Q: The target is a GntR family transcriptional regulator from Nitratireductor sp., possibly just one domain: MVRHPHCNQFAVVLGRAAIERQSARILAAHASPQIIDALRNTVSTEENISSPSVDAYFRANRAIHRKMVELSDNRYLIEMFDNIWNRAVSYNLFATIANVDLAQSFGDHMRLVDAIESGNPSIALEAVVDHITHGFDLQIKGLETRS

The starting minibinder has 92 residues: SISLREFARMSDDEALAEIERRAEQLIREMERNGGEVDYRAQKHLAGLIALHFDPDTILALFQIAEDHDDDFVEFLRAIVEIAREARERRRQ

Folding the sequences together gives this model.
Amino acid sequence: MVRHPHCNQFAVVLGRAAIERQSARILAAHASPQIIDALRNTVSTEENISSPSVDAYFRANRAIHRKMVELSDNRYLIEMFDNIWNRAVSYNLFATIANVDLAQSFGDHMRLVDAIESGNPSIALEAVVDHITHGFDLQIKGLETRS
Amino acid sequence: SISLREFARMSDDEALAEIERRAEQLIREMERNGGEVDYRAQKHLAGLIALHFDPDTILALFQIAEDHDDDFVEFLRAIVEIAREARERRRQ
Repeated sequence: MVRHPHCNQFAVVLGRAAIERQSARILAAHASPQIIDALRNTVSTEENISSPSVDAYFRANRAIHRKMVELSDNRYLIEMFDNIWNRAVSYNLFATIANVDLAQSFGDHMRLVDAIESGNPSIALEAVVDHITHGFDLQIKGLETRS
Repeated sequence: SISLREFARMSDDEALAEIERRAEQLIREMERNGGEVDYRAQKHLAGLIALHFDPDTILALFQIAEDHDDDFVEFLRAIVEIAREARERRRQ
């Protein structure tokens, strides 16, 4: 059996990182405490799900990341975000995560908010890229276990 | 594991060279192992690209991914060529 990633999985990870890292840098450099609190509240609200389905995890994850991009107040980044995430849906890429622990993935979002709150754009950028590449790791692990 | 912090500290010129080298290595491993590649090597390449390719270049990779219909070797070859071209432009 030949195991290889789909090109679309790789491309979506790259696209998310390219857009979301910019929003994280902007927020770390410029966001008020009120904006940081809005993001933290979104994380808390979206992660308050009892026994979520994979689809519920995906929607919550998308909502959290979209809120970060929205708060950076750049219409190009929002439009690009939606384009990339809509491609992920049409490629059905999230389904490969169904056999991994999604609760650990949720736990990472507060660490992302903390990195943005640090006020250091480089720390925030690295945290976003690390978070997104961890999600890619989970997708690849899901592919390994399906066969 | 090698941290993304190490990759982030690279200059863009160093990172582009490393992207080219790692993408070529993945191609050779896929050809040698019947399409099977180490997942950490894939993660590291993705991290380097995510940190160092500009957004327009990354968005162009979406089109290339669609055009190759899950042919990951051809996708990796495109990454190699993009990294080479980007390095050449920086020298000019």

Where do they meet?

A: Binder helices 1 and 3 face target E126, V129, D130, T133, F136, D137 and I140. Helices 3 to 5 cover a largely nonpolar patch around target C7, F10 and L14, with R21, M80 and R87 nearby. All structures here are modelled, and the effects on binding are predicted from them, not measured.

Q: What happens with L to A at position 59 and D to P at position 71?

A: The pair is expected to reduce affinity sharply. Binder L59, in helix 4, originally rests against target M80, while loop residue D71 only grazes target C7. The mutant cannot be placed reliably on the target, so its contacts are unknown, and neither edit can be singled out.

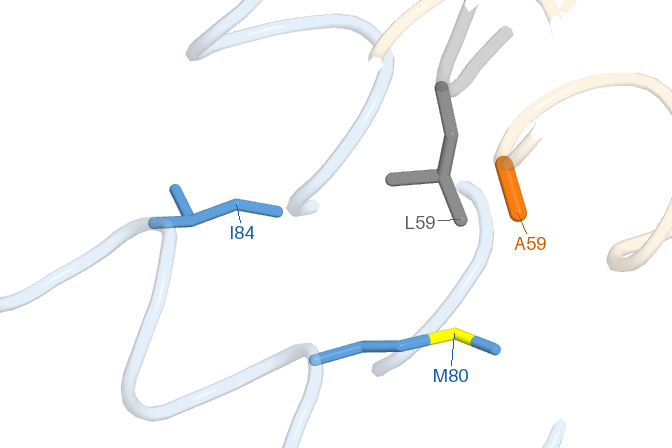
L to A at binder position 59 near target M80 and I84, with the old side chain gray, the new one orange and target residues blue. Throughout, dashed lines are the polar contacts of just the one model drawn; the discussion ignores those that don't recur across predictions.

Q: And A to E at position 8 with I to P at position 58?

A: Affinity is expected to fall. Binder A8 lies against target E126, so glutamate brings like charges together. Proline keeps isoleucine's contacts with target L14 and A18 but may strain helix 4. Either could be responsible.

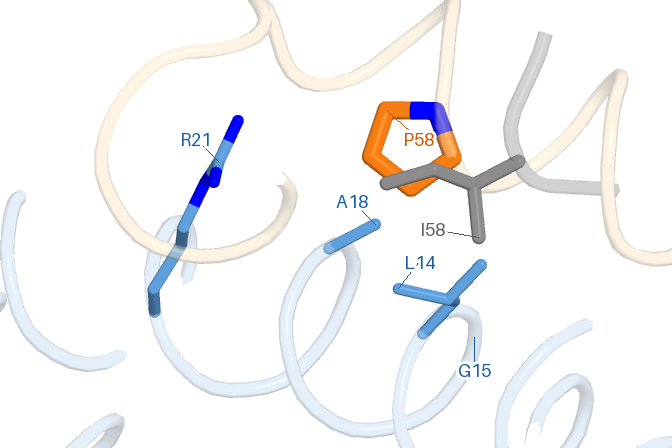
I to P at binder position 58, with target L14, G15, A18 and R21.

Q: What about G to L at position 34?

A: Affinity is expected to stay about the same, so the incumbent, the best design so far, stands. Neither residue at this loop position engages the target steadily. Elsewhere, binder V37 gains a backbone hydrogen bond to target V2, while binder K43 loses its salt bridge to target D137.

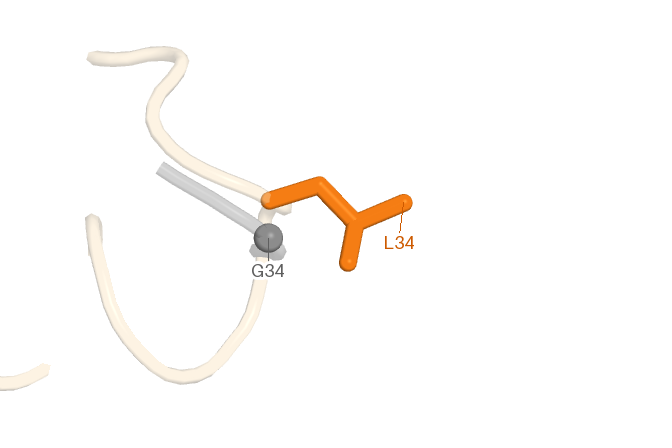
G to L at binder position 34, with no target residue close enough to draw.

Q: D to G at position 70?

A: Little change in affinity is expected, and the edit is not kept. This loop aspartate only brushes target H4, C7 and N8, and glycine still skims H4 and C7.

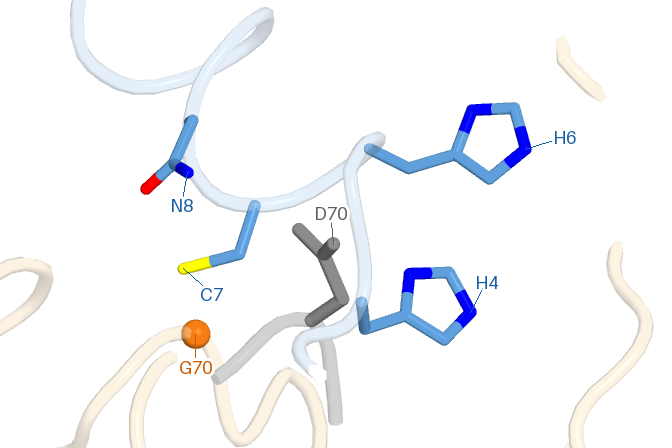
D to G at binder position 70, with target H4, H6, C7 and N8.

Q: How does Y to P at position 39 fare?

A: It is expected to enhance affinity, and this mutant becomes the incumbent. Tyrosine in helix 3 lies against target D137 and I140. Proline retains only I140, which binder Q42 now touches too. Proline often suits a helix's first turn, and its compact ring may let the helix settle closer.

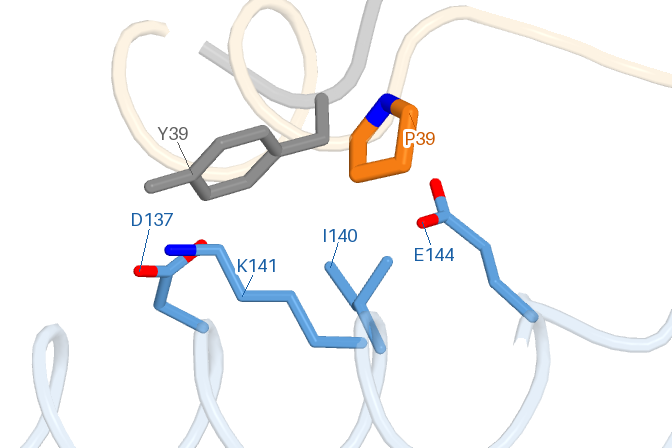
Y to P at binder position 39, with target D137, I140, K141 and E144.

Q: L to F at position 4 together with K to R at position 43?

A: Together they are expected to enhance affinity, and both carry forward. In helix 1, phenylalanine covers target V129 and D130, as leucine does. In helix 3, arginine keeps lysine's contacts with target T133 and D137, reaches H134 and forms a salt bridge with D130. Its broad, positively charged tip plausibly suits this acidic stretch, though neither edit appears alone.

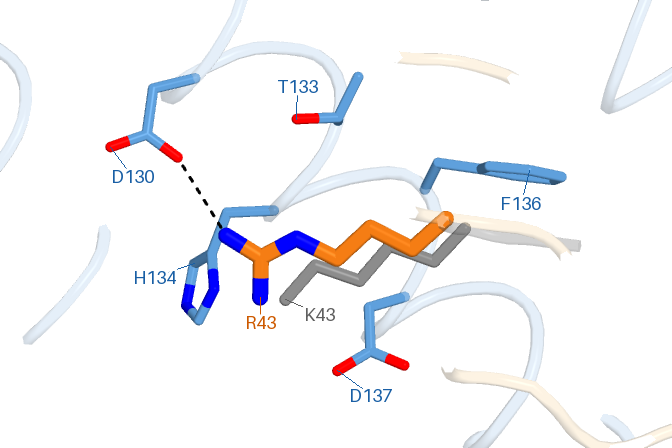
K to R at binder position 43, with target D130, T133, H134, F136 and D137.

Q: E to Q at position 66 plus D to E at position 70?

A: This mutant is expected to reduce affinity. Binder E66, in helix 4, forms a salt bridge with target R87, which neutral glutamine scarcely reaches. Position 70 goes from faint contact to nothing steady. The lost charge pair is a plausible cause, but the edits are not separated.

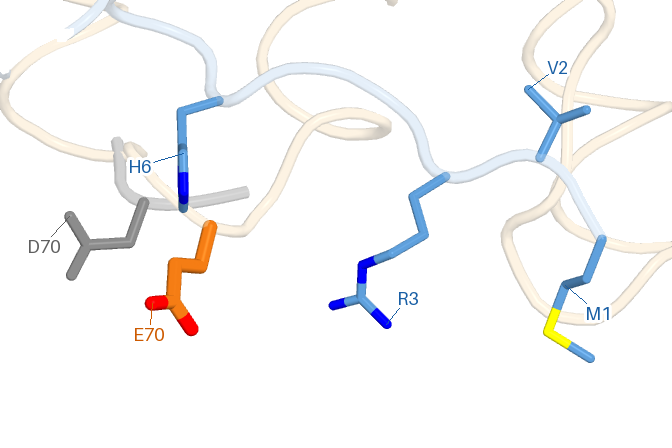
D to E at binder position 70, with target M1, V2, R3 and H6.

Q: What of P to L at position 39 and D to Y at position 54?

A: The expected result is reduced affinity. Leucine keeps target I140 and adds K141, but binder Q42 loses I140. Loop residue D54 sits marginally against target R21, whereas tyrosine finds no lasting partner. Extra bulk at 39 may hold helix 3 away, although position 54 could also matter.

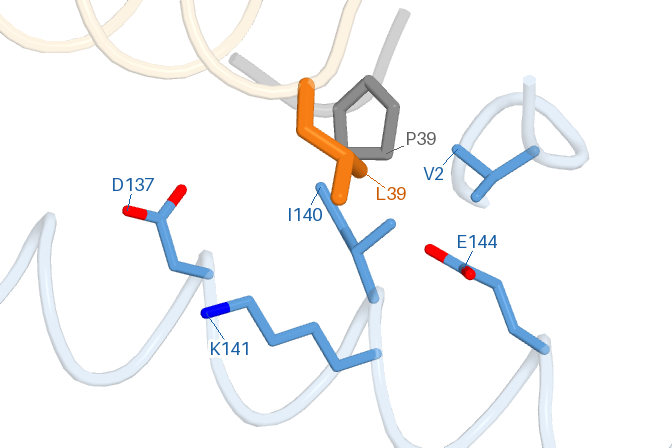
P to L at binder position 39, with target V2, D137, I140, K141 and E144.

Q: A to M at position 50?

A: Methionine is expected to reduce affinity. Alanine in helix 3 touches target V129, and its backbone hydrogen-bonds to target R21. Methionine keeps both and adds target V13, L14, A17 and I132. However, binder Q42 loses target I140, and binder R43 switches its salt bridge from target D130 to D137. The larger side chain seems to shift the helix.

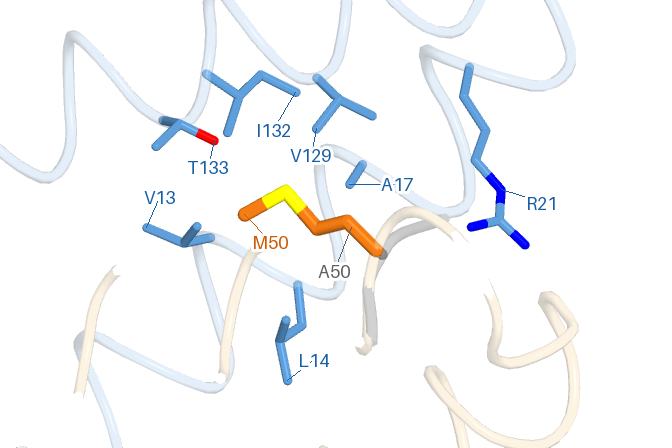
A to M at binder position 50, with target V13, L14, A17, R21, V129, I132 and T133.

Q: And L to V at position 59 with D to N at position 69?

A: These are expected to reduce affinity. Valine loses leucine's contact with target M80, while loop position 69 trades glancing contacts with target R3 and C7 for N8. Valine's shorter reach and poorer fit in helices may contribute, but the pairing leaves that uncertain.

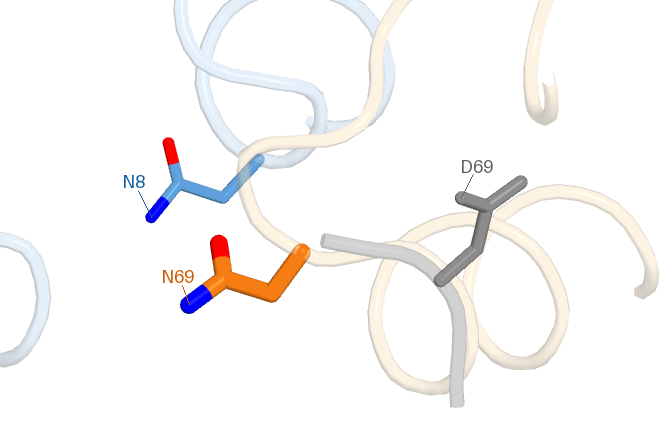
D to N at binder position 69 near target N8, with the old binder laid onto the new pose.

Q: What does A to Q at position 50 do?

A: It is expected to reduce affinity greatly. Glutamine keeps alanine's contacts, adds target L14 and A17, and hydrogen-bonds to target T133. As with methionine, binder Q42 loses target I140 and binder R43 loses its bridge to target D130. Crowding fits both mutants, and burying a polar amide probably costs more.

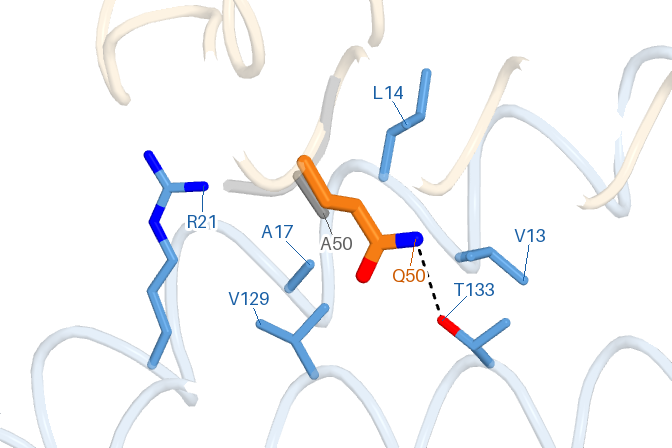
A to Q at binder position 50, with target V13, L14, A17, R21, V129 and T133.

Q: F to Y at position 75?

A: Tyrosine is expected to enhance affinity and joins the incumbent. Either ring, in helix 5, sits against target C7 and F10. Meanwhile binder L59 moves from target M80 to A18 and I19, and binder P55 meets target Q22. The hydroxyl has no evident partner, so the gain may reflect a repositioned binder.

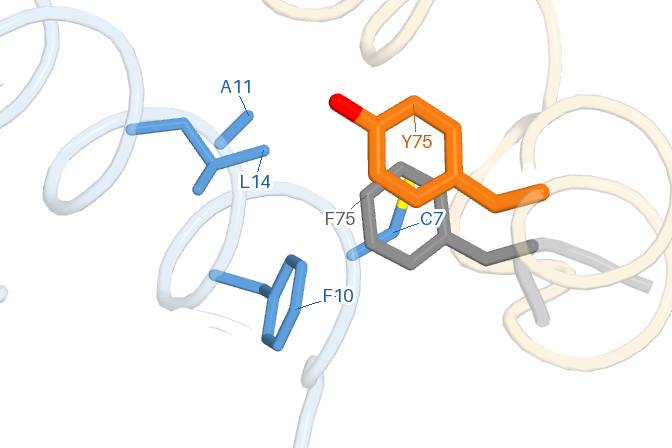
F to Y at binder position 75, with target C7, F10, A11 and L14.

Q: E to K at position 36?

A: Reversing this charge is expected to reduce affinity. The loop glutamate has no stable target partner, whereas lysine reaches target M1 and V2. Binder L59 also returns to target M80, leaving I19. These contacts do not clearly explain the loss.

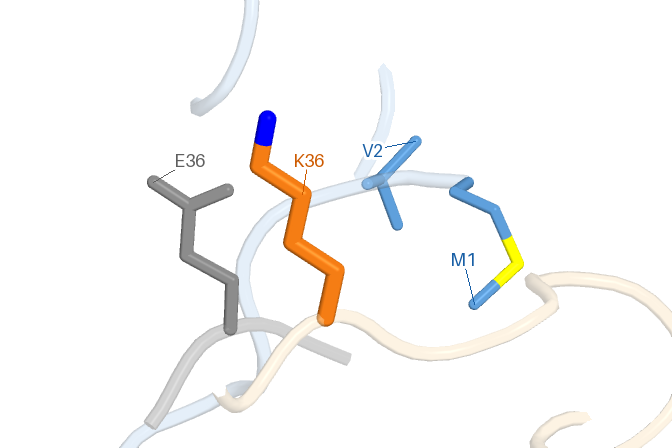
E to K at binder position 36, with target M1 and V2.

Q: How about F to L at position 72?

A: A large reduction in affinity is expected. Phenylalanine in helix 5 spans target H6, C7 and F10, but leucine retains only C7. Binder L61 also loses target L14, and binder F62 loses its backbone hydrogen bond to target R87. The aromatic ring appears to anchor this end of the interface.

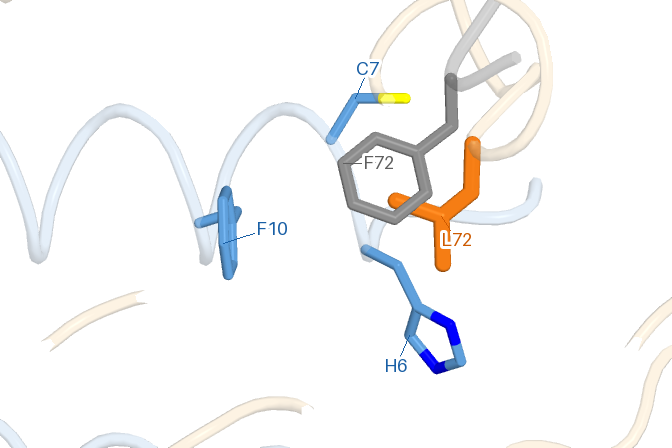
F to L at binder position 72, with target H6, C7 and F10.

Q: D to T at position 70?

A: Affinity is expected to drop. Both residues make only fleeting contact around target C7, yet binder L61 again loses target L14, and binder F62 its backbone bond to target R87. Since glycine is tolerated here in an earlier incumbent, branched threonine may distort the loop.

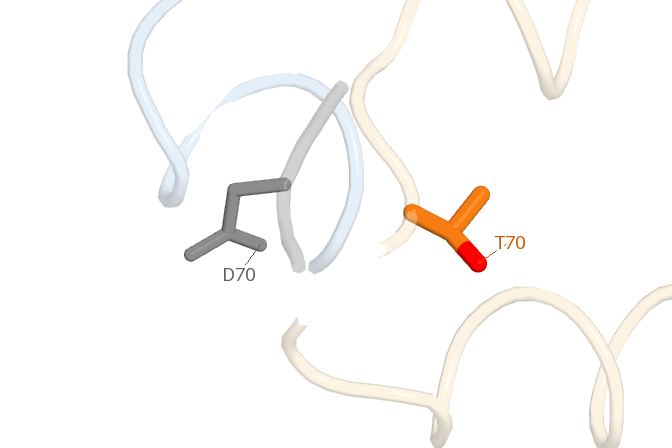
D to T at binder position 70, with the old binder laid onto the new pose and no target residue close enough to draw.

Q: F to Y at position 62?

A: This edit is expected to enhance affinity, giving a new incumbent. Tyrosine in helix 4 preserves phenylalanine's contacts with target A11, V12, G15, I84 and R87, and adds hydrogen bonds to target N83 and R87. Binder A65 also meets target C7. The hydroxyl likely suits the polar rim of this greasy pocket.

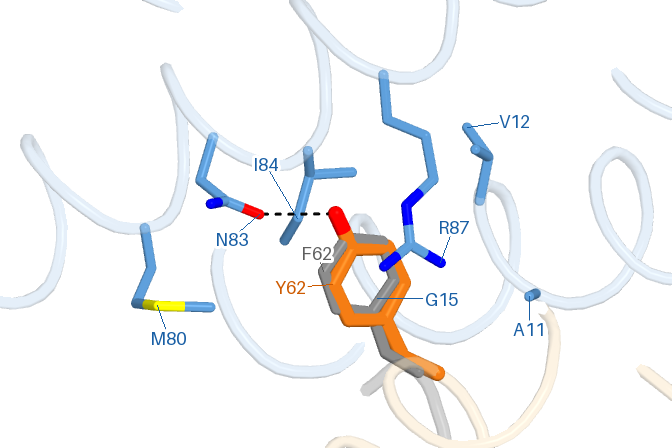
F to Y at binder position 62, with target A11, V12, G15, M80, N83, I84 and R87.

Q: With Y62 in place, what about F to L at position 72?

A: It is again expected to reduce affinity steeply. Leucine gives up target C7 and F10, touching only H4. Binder I49 also loses target F10, and binder L61 loses target L14, which supports the ring's role as an anchor.

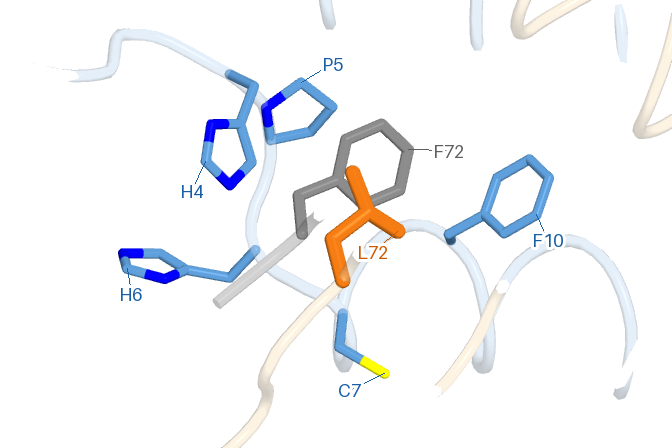
F to L at binder position 72, with target H4, P5, H6, C7 and F10.

Q: L to F at position 59?

A: Phenylalanine is expected to reduce affinity. Leucine nestles against target A18 and I19, while the ring meets M80 instead. The smaller replacements also fare worse, albeit alongside other edits, so leucine's size and shape may fit best.

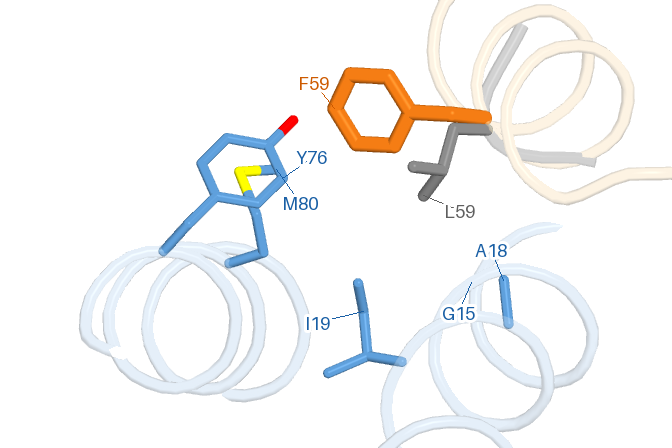
L to F at binder position 59, with target G15, A18, I19, Y76 and M80.

Q: Which design comes out best overall?

A: The one carrying F4, P39, R43, Y62 and Y75. It is predicted to bind far better than the start, with a confidently modelled interface.

Its sequence is: SISFREFARMSDDEALAEIERRAEQLIREMERNGGEVDPRAQRHLAGLIALHFDPDTILALYQIAEDHDDDFVEYLRAIVEIAREARERRRQ

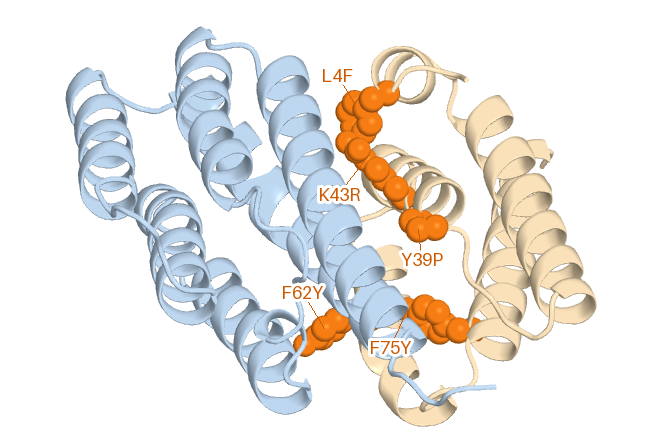
The final complex, with the target pale blue, the binder pale orange and side chains that differ from the start as orange spheres.

Q: What does this target want from a binder?

A: The predictions favor aromatic rings against target C7 and F10, supplied by binder F72 and Y75. Binder L45, I49, I58 and L61 extend the nonpolar cover over target F10 and L14, with leucine at 59 beside target A18 and I19. Tyrosine at 62 both fills its pocket and hydrogen-bonds to target N83 and R87.

They also favor compact residues on helix 3: alanine at 50 by target V129 and proline at 39 by target I140. Charge pairing looks useful, with binder R43 facing target D130 and D137 and binder E66 facing target R87, though this rests on paired edits, as does the case for binder F4.

The predictions argue against bulk at 50, leucine at 72, phenylalanine at 59, lysine at 36 and threonine at 70, and more tentatively against an acid facing target E126. Extra contacts from one side chain need not help if its neighbors lose theirs.